On the endoribonuclease YbeY from Myxococcota, the binder covers the face of several strands, a neighbouring helix and the loops around them. This surface mixes exposed hydrophobic side chains with acidic ones.

The target sequence is: MRERGRGVGCAAMAVLISVEGLSRPAMRASDVRARGERMLQAMRLGDRELSILLCDDATIHALNRDYRHKDKPTDVLAFAMMEGEQSGHAPGVLGDVVISLDTAARQAREHARSLEAEVTTLLAHGVLHLLGLDHRDRTEERRMTARTDLLRAAAKPRRKGSRDRSGSP

Our starting design, a helical minibinder of 66 residues, is: MLSLEEKAEIVMKALGGFSQTFRRFFMRRIEGSKTEEKKTEVLRSFLQKYGKEDPEIKELLEEWFR

In silico complex, binder last:
Amino acid sequence: MRERGRGVGCAAMAVLISVEGLSRPAMRASDVRARGERMLQAMRLGDRELSILLCDDATIHALNRDYRHKDKPTDVLAFAMMEGEQSGHAPGVLGDVVISLDTAARQAREHARSLEAEVTTLLAHGVLHLLGLDHRDRTEERRMTARTDLLRAAAKPRRKGSRDRSGSP
Amino acid sequence: MLSLEEKAEIVMKALGGFSQTFRRFFMRRIEGSKTEEKKTEVLRSFLQKYGKEDPEIKELLEEWFR
Repeated sequence: MRERGRGVGCAAMAVLISVEGLSRPAMRASDVRARGERMLQAMRLGDRELSILLCDDATIHALNRDYRHKDKPTDVLAFAMMEGEQSGHAPGVLGDVVISLDTAARQAREHARSLEAEVTTLLAHGVLHLLGLDHRDRTEERRMTARTDLLRAAAKPRRKGSRDRSGSP
Repeated sequence: MLSLEEKAEIVMKALGGFSQTFRRFFMRRIEGSKTEEKKTEVLRSFLQKYGKEDPEIKELLEEWFR
């Protein structure tokens, strides 16, 4: 039985989160998971399993070395469960997105944005890659950029500052 | 007969060449999936991606997953 009206699509059911190589990650894993959940919900994929690994540079470099099939930057890795679009059926597992928080922090400084914004951009990029967006040509790169922006916007907390009303009655 | 975790161990041993970091990642991924069906999807996808050129792995794919 699923609870309605509050995090339907159920954060815990759709997105798995793990941390490796980081004793005190600068962004909470639960925040990253919630952003992933909102991205999947915006894409109408809330029933798909997504795994997110937050890690250090050493971990992502080792995974990239073993998994690399294309010469791509190593700030994020995406392990697609299925290559490209499925012929006539939707898989139950979307795949994995691996993000180095070490690299994300450096890129956030270089891009003059918060760590949260940078991680969200990397996560959106990884999710879109898992959905079969391939930036093999300029048209696909523009689509990926535009969709990354949409997923970033969808991932923002909707009621981040919503606590008790701080005013008197 | 074999659990999906045991199958995953066999696959990682047979394919070789993966770092210990990748083996941990893969085993954690299998163990973390919520259902046996999703664990099966993960394992099958890995075999298809990395094992399709190995005759023994291809035989296991057909035996385990049709």

Every structure and binding effect here is computed, not measured. Each step makes replacements in the binder's parent sequence, meaning the best design so far.

Binder Lys38, in helix 3, rests against target Glu49, Gly92 and Val93. How does K38N affect recognition of the target? Predicted recognition improves, and the replacement is kept. Asn38 still touches Glu49 and Val93 and now hydrogen-bonds to Glu49. That bond may outweigh the one lost between binder Ser45 and the backbone of target Met81.

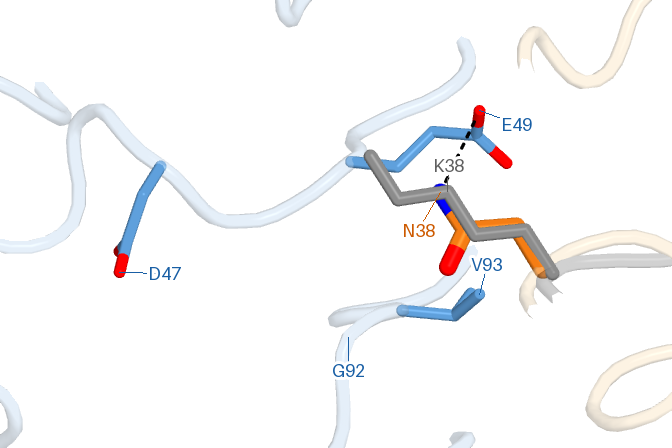
K38N beside target Glu49, Gly92 and Val93, with the old side chain gray, the new one orange and target residues blue. In every panel, a dashed line is a polar contact in that particular model; only those that persist from model to model count as bonds in the text.

One turn along, binder Val42 leans on target Val93. Should V42A be considered a gain-of-binding variant? No, it loses predicted binding, so valine stays. Ala42 only grazes target Met81 and seems too short to maintain the hydrophobic contact with Val93.

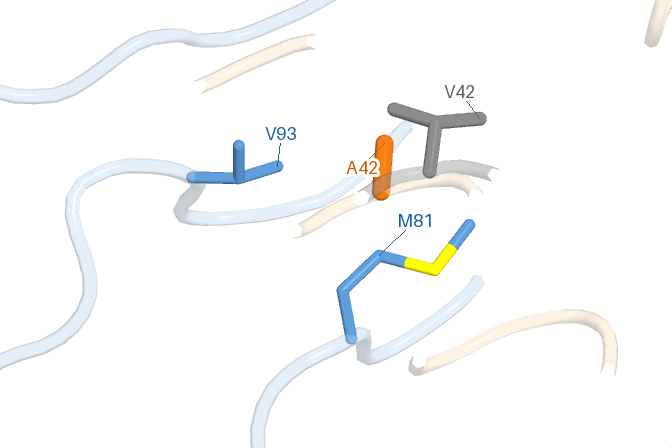
V42A with target Met81 and Val93.

Binder Ser19 hydrogen-bonds to target Asp66, and binder Thr21 touches target Thr59, Ala62 and Leu63. Binder Arg29 forms salt bridges with target Glu49 and Asp96, while binder Glu41 meets the target loop from Pro91 to Val93. Does S19Y/T21I/R29H/E41S cost us anything? Yes, predicted binding falls sharply, and the parent sequence stands. The variant cannot be placed reliably on the target. Losing arginine's charge pairs is a plausible cause, but the four replacements cannot be separated.

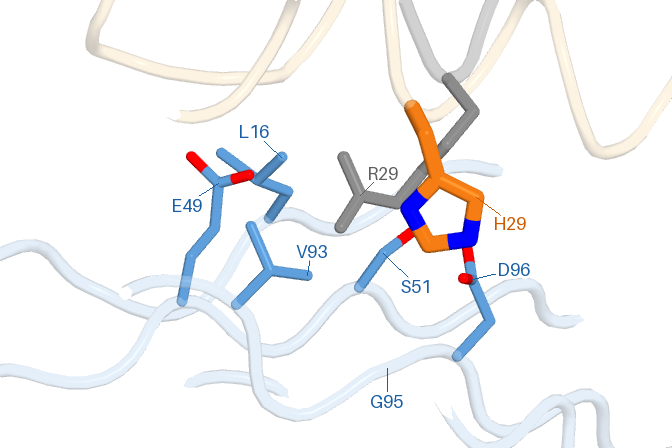
R29H, laid onto the parent's pose, near target Glu49, Ser51 and Asp96.

Binder Phe22 lies against target Leu63 and Asp66, while binder Arg29, Ser33 and Asn38 all make polar contacts with target Glu49. Will the target be bound less tightly after F22Y/R29K/S33A/N38D? Yes, far less tightly in the prediction, and the set is dropped. No dependable pose emerges. The bonds around Glu49 may unravel as a hydroxyl disappears and a negative charge arrives, though no single replacement can be blamed.

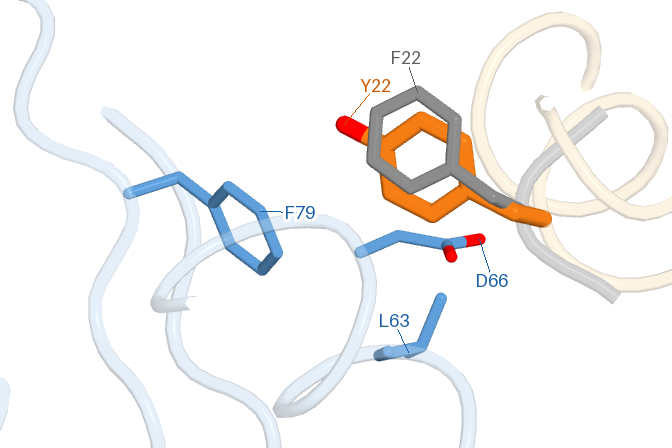
F22Y, laid onto the parent's pose, near target Leu63, Asp66 and Phe79.

Binder Phe22 therefore still touches target Leu63 and Asp66. Would swapping the parent sequence for the F22A variant improve our hit? Yes, it is a predicted improvement, and we carry it forward. Ala22 touches target Asp66 and Tyr67, and its backbone hydrogen-bonds to Tyr67. Binder Phe18, Phe25 and Phe46 also gain contact with that tyrosine, although binder Lys49 leaves it and binder Thr21 leaves target Leu63. Removing one ring apparently lets three others gather around Tyr67.

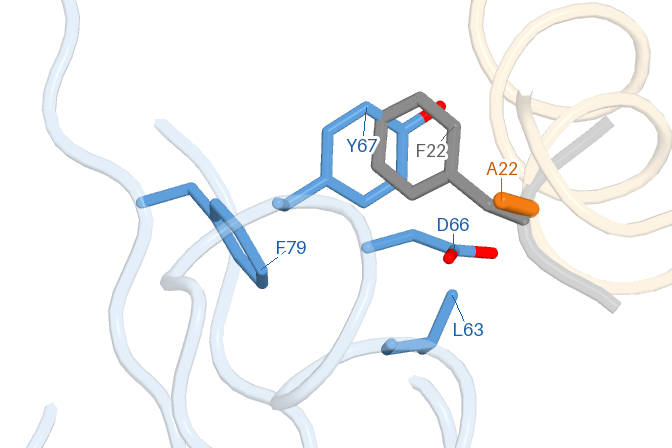
F22A with target Leu63, Asp66, Tyr67 and Phe79.

In the loop before helix 2, binder Ser19 hydrogen-bonds to target Asp66 through both backbone and side chain. Would you expect S19W to destabilise the complex? Yes, the predicted destabilisation is large, and serine remains. There is no trustworthy pose to inspect, but a bulky indole probably cannot reproduce the small hydroxyl's close grip on the carboxylate.

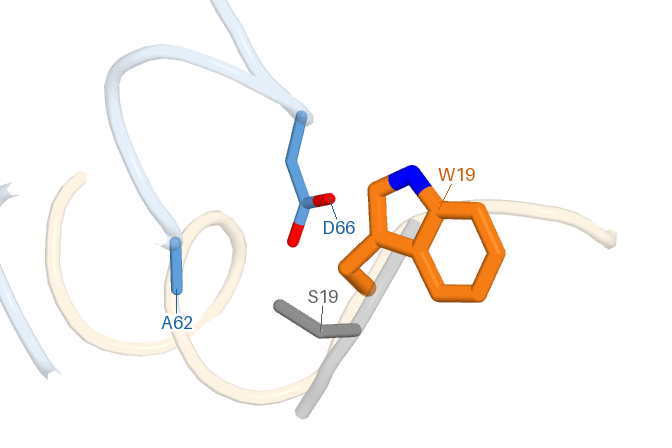
S19W with target Ala62 and Asp66.

Binder Phe25 sits among target Leu53, Leu63, Tyr67, Phe79, Asp96 and Val98, while binder Phe26 just brushes Tyr67. Binder Asn38 and the backbone of binder Lys34 hydrogen-bond to target Glu49. What does F25L/F26A/K34A/N38K do to recognition? Predicted recognition suffers greatly, so none of these is kept. Leu25 reaches only target Leu63 and Phe79, and Lys38 trades the Glu49 hydrogen bond for one to the backbone of target Asp47. Both alanines preserve the earlier contacts. An underfilled hydrophobic patch is a likely contributor, though this step does not isolate it.

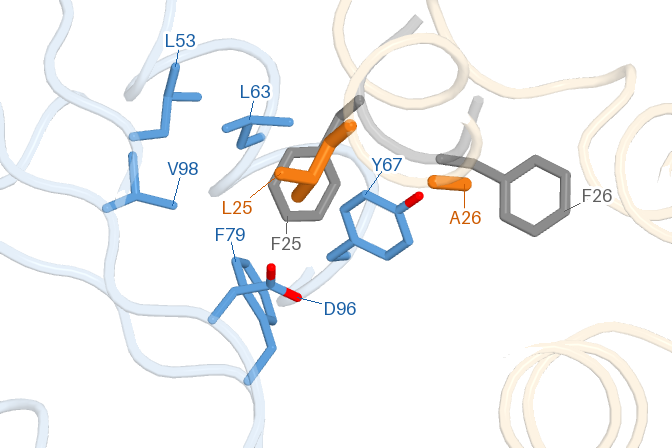
F25L/F26A with target Leu53, Leu63, Tyr67, Phe79 and Val98.

Binder Glu31, in helix 2, has no lasting contact with the target. Does E31N count as a gain of binding? No, predicted binding is about neutral, and the parent sequence stays. Asn31 does not engage the target either, which probably explains the indifference.

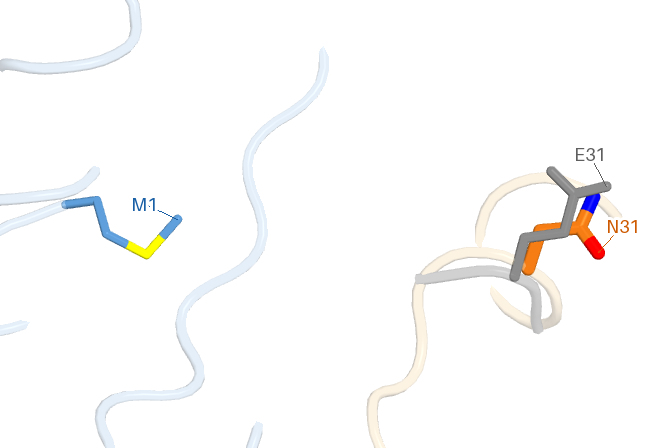
E31N with target Met1.

Binder Lys34 reaches target Glu49 from a loop, through a backbone hydrogen bond. Does K34R cost us any binding? No, computed binding holds, but without a clear gain we keep lysine. Arg34 makes the same bond, as one might expect when the main chain does the work.

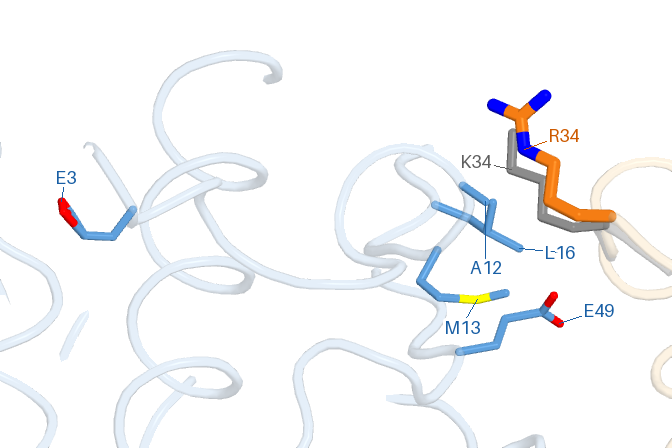
K34R with target Met13, Leu16 and Glu49.

Binder Phe46, in helix 3, presses against target Tyr67. Will the target be held less tightly after F46L? Yes, the modelled binding is much weaker, and phenylalanine is retained. Leu46 scarcely reaches the tyrosine, suggesting that this position needs the breadth of a ring as well as hydrophobicity.

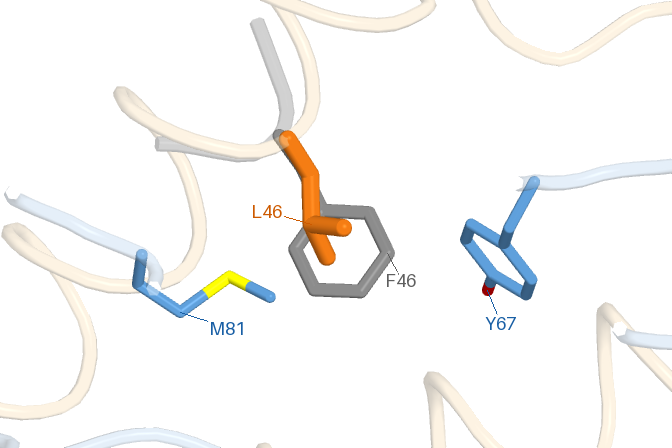
F46L with target Tyr67 and Met81.

Binder Ala22 sits against target Asp66 and Tyr67, with a backbone hydrogen bond to the latter. Would the A22I variant make a better hit? No, it is a large predicted setback, and alanine stays. Ile22 touches only Asp66, binder Phe18 loses both target residues, and binder Ser19 loses its backbone bond to Asp66. The branched side chain seems to wedge this region apart, consistent with the earlier benefit of removing bulk here.

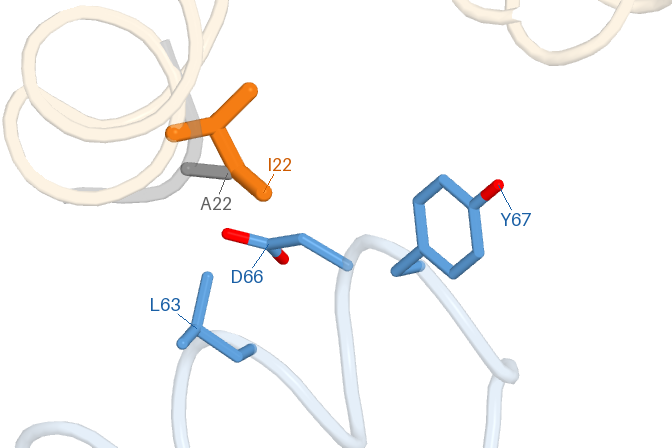
A22I with target Leu63, Asp66 and Tyr67.

Binder Lys39, in helix 3, makes no persistent contact with the target. Would you expect K39N to destabilise the complex? Yes, the complex is predicted to be far less stable, so lysine remains. The variant has no reliable pose, and the contacts do not explain why. Asparagine's poor helix-forming tendency may matter at this position, but that is conjecture.

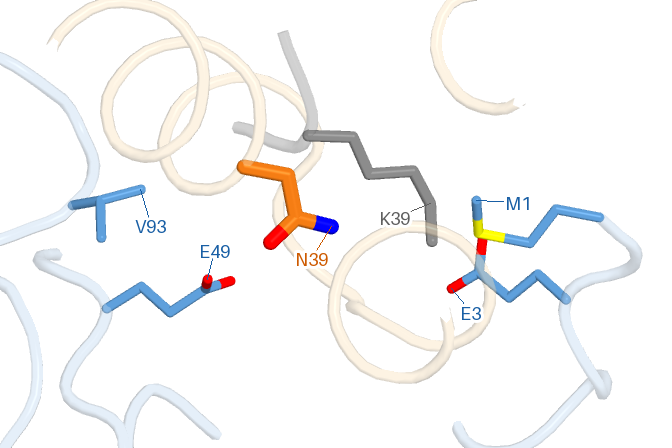
K39N, laid onto the parent's pose, with target Met1, Glu3, Glu49 and Val93.

Return to binder Phe25, surrounded by target Leu53, Leu63, Tyr67, Phe79, Asp96 and Val98. What effect does F25W have on recognition? Predicted recognition looks essentially the same, and the parent sequence is unchanged. Trp25 keeps all those neighbours except Val98, so the patch appears to accept either large aromatic side chain.

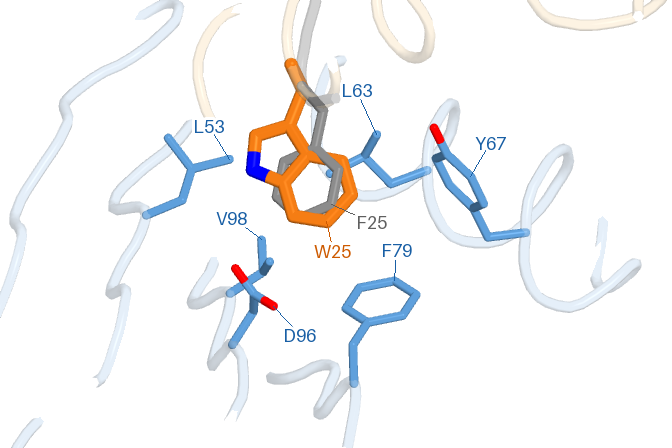
F25W with target Leu53, Leu63, Tyr67, Phe79, Asp96 and Val98.

Binder Tyr50 rests on target Tyr67, which binder Phe26 only skims. Binder Gly32 grazes target Leu16, and binder Glu41 touches target Pro91. Should F26Y/G32M/E41Q/Y50R be considered a gain-of-binding variant? Yes, it gains predicted binding and becomes the parent sequence.

Met32 now lies against target Leu16, while Gln41 touches target Val93 and hydrogen-bonds to its backbone. Tyr26 remains marginal, and Arg50 has no stable partner on the target. Elsewhere, binder Ser45 bonds to the backbone of target Met82, and binder Glu53 to target His69. Added hydrophobic cover and hydrogen bonds may both help, but no one replacement can take the credit.

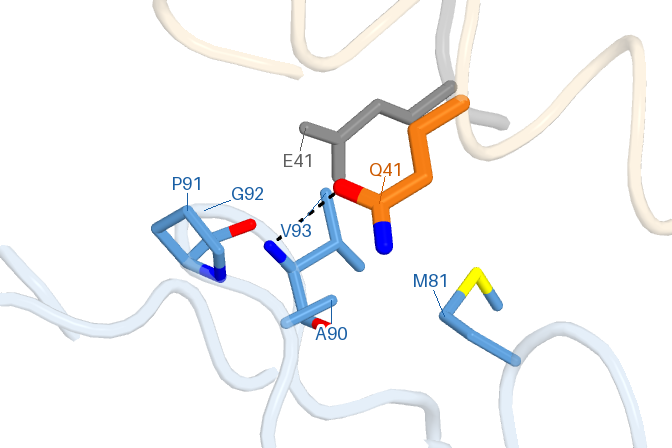
E41Q with target Met81, Pro91, Gly92 and Val93.

With binder Met32 covering target Leu16, does M32L cost us anything? No, predicted binding holds about level, and methionine stays. Leu32 only brushes target Leu16 and Ser18, and binder Ser45 loses its packing against target Met82. Close contact at binder position 32 therefore seems dispensable.

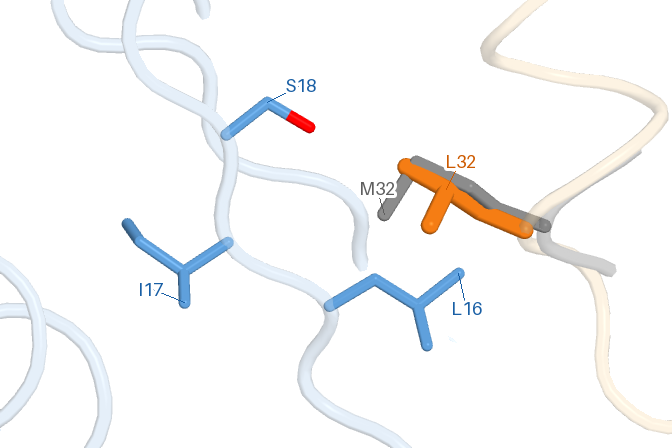
M32L with target Leu16, Ile17 and Ser18.

Binder Phe18 extends from its loop over target Asp66 and Tyr67. Will the target be bound less tightly after F18V? Yes, predicted binding weakens, and we keep phenylalanine. Val18 hardly meets Asp66 and misses Tyr67, probably because it lacks the ring's reach.

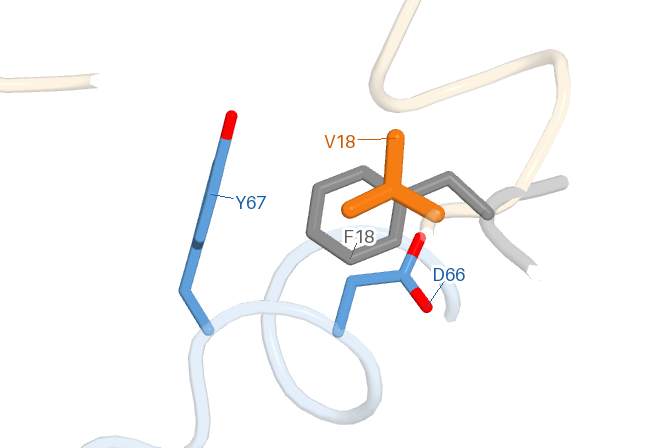
F18V with target Asp66 and Tyr67.

The best design overall carries F22A/F26Y/G32M/K38N/E41Q/Y50R. It is predicted to bind far better than the start, with a confidently modelled interface.

Its sequence is: MLSLEEKAEIVMKALGGFSQTARRFYMRRIEMSKTEENKTQVLRSFLQKRGKEDPEIKELLEEWFR

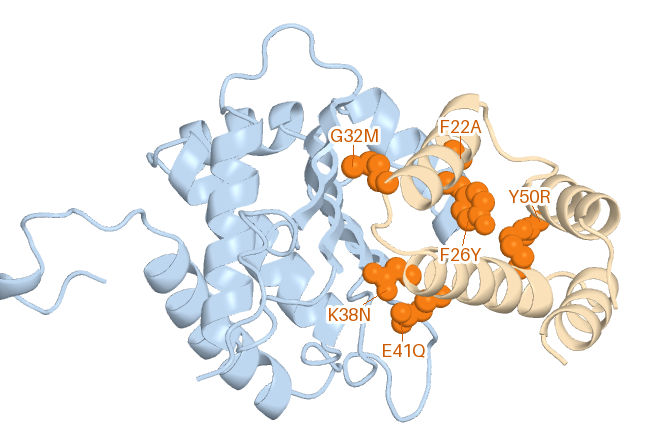
The final complex, with the target pale blue, the binder pale orange and side chains that differ from the start as orange spheres.

What, then, does this target want? The predictions favour aromatic side chains at binder positions 18, 25 and 46 around target Tyr67, with a small alanine at 22 leaving them room. Binder position 25, which also covers the hydrophobic patch, accepts phenylalanine or tryptophan, and position 42 prefers valine to alanine against target Val93.

The favoured design also gives the target's acids polar partners: binder Ser19 for Asp66, binder Asn38 and Ser33 for Glu49, binder Arg29 for Glu49 and Asp96, and binder Arg24 for Glu20. Of these, only positions 19 and 38 are tested alone. Binder positions 31, 32 and 34 tolerate the single replacements tried. The predictions argue against bulk at 19 or 22, against shrinking the rings around target Tyr67, and against assuming that a residue without steady contacts, such as binder Lys39, is free to change.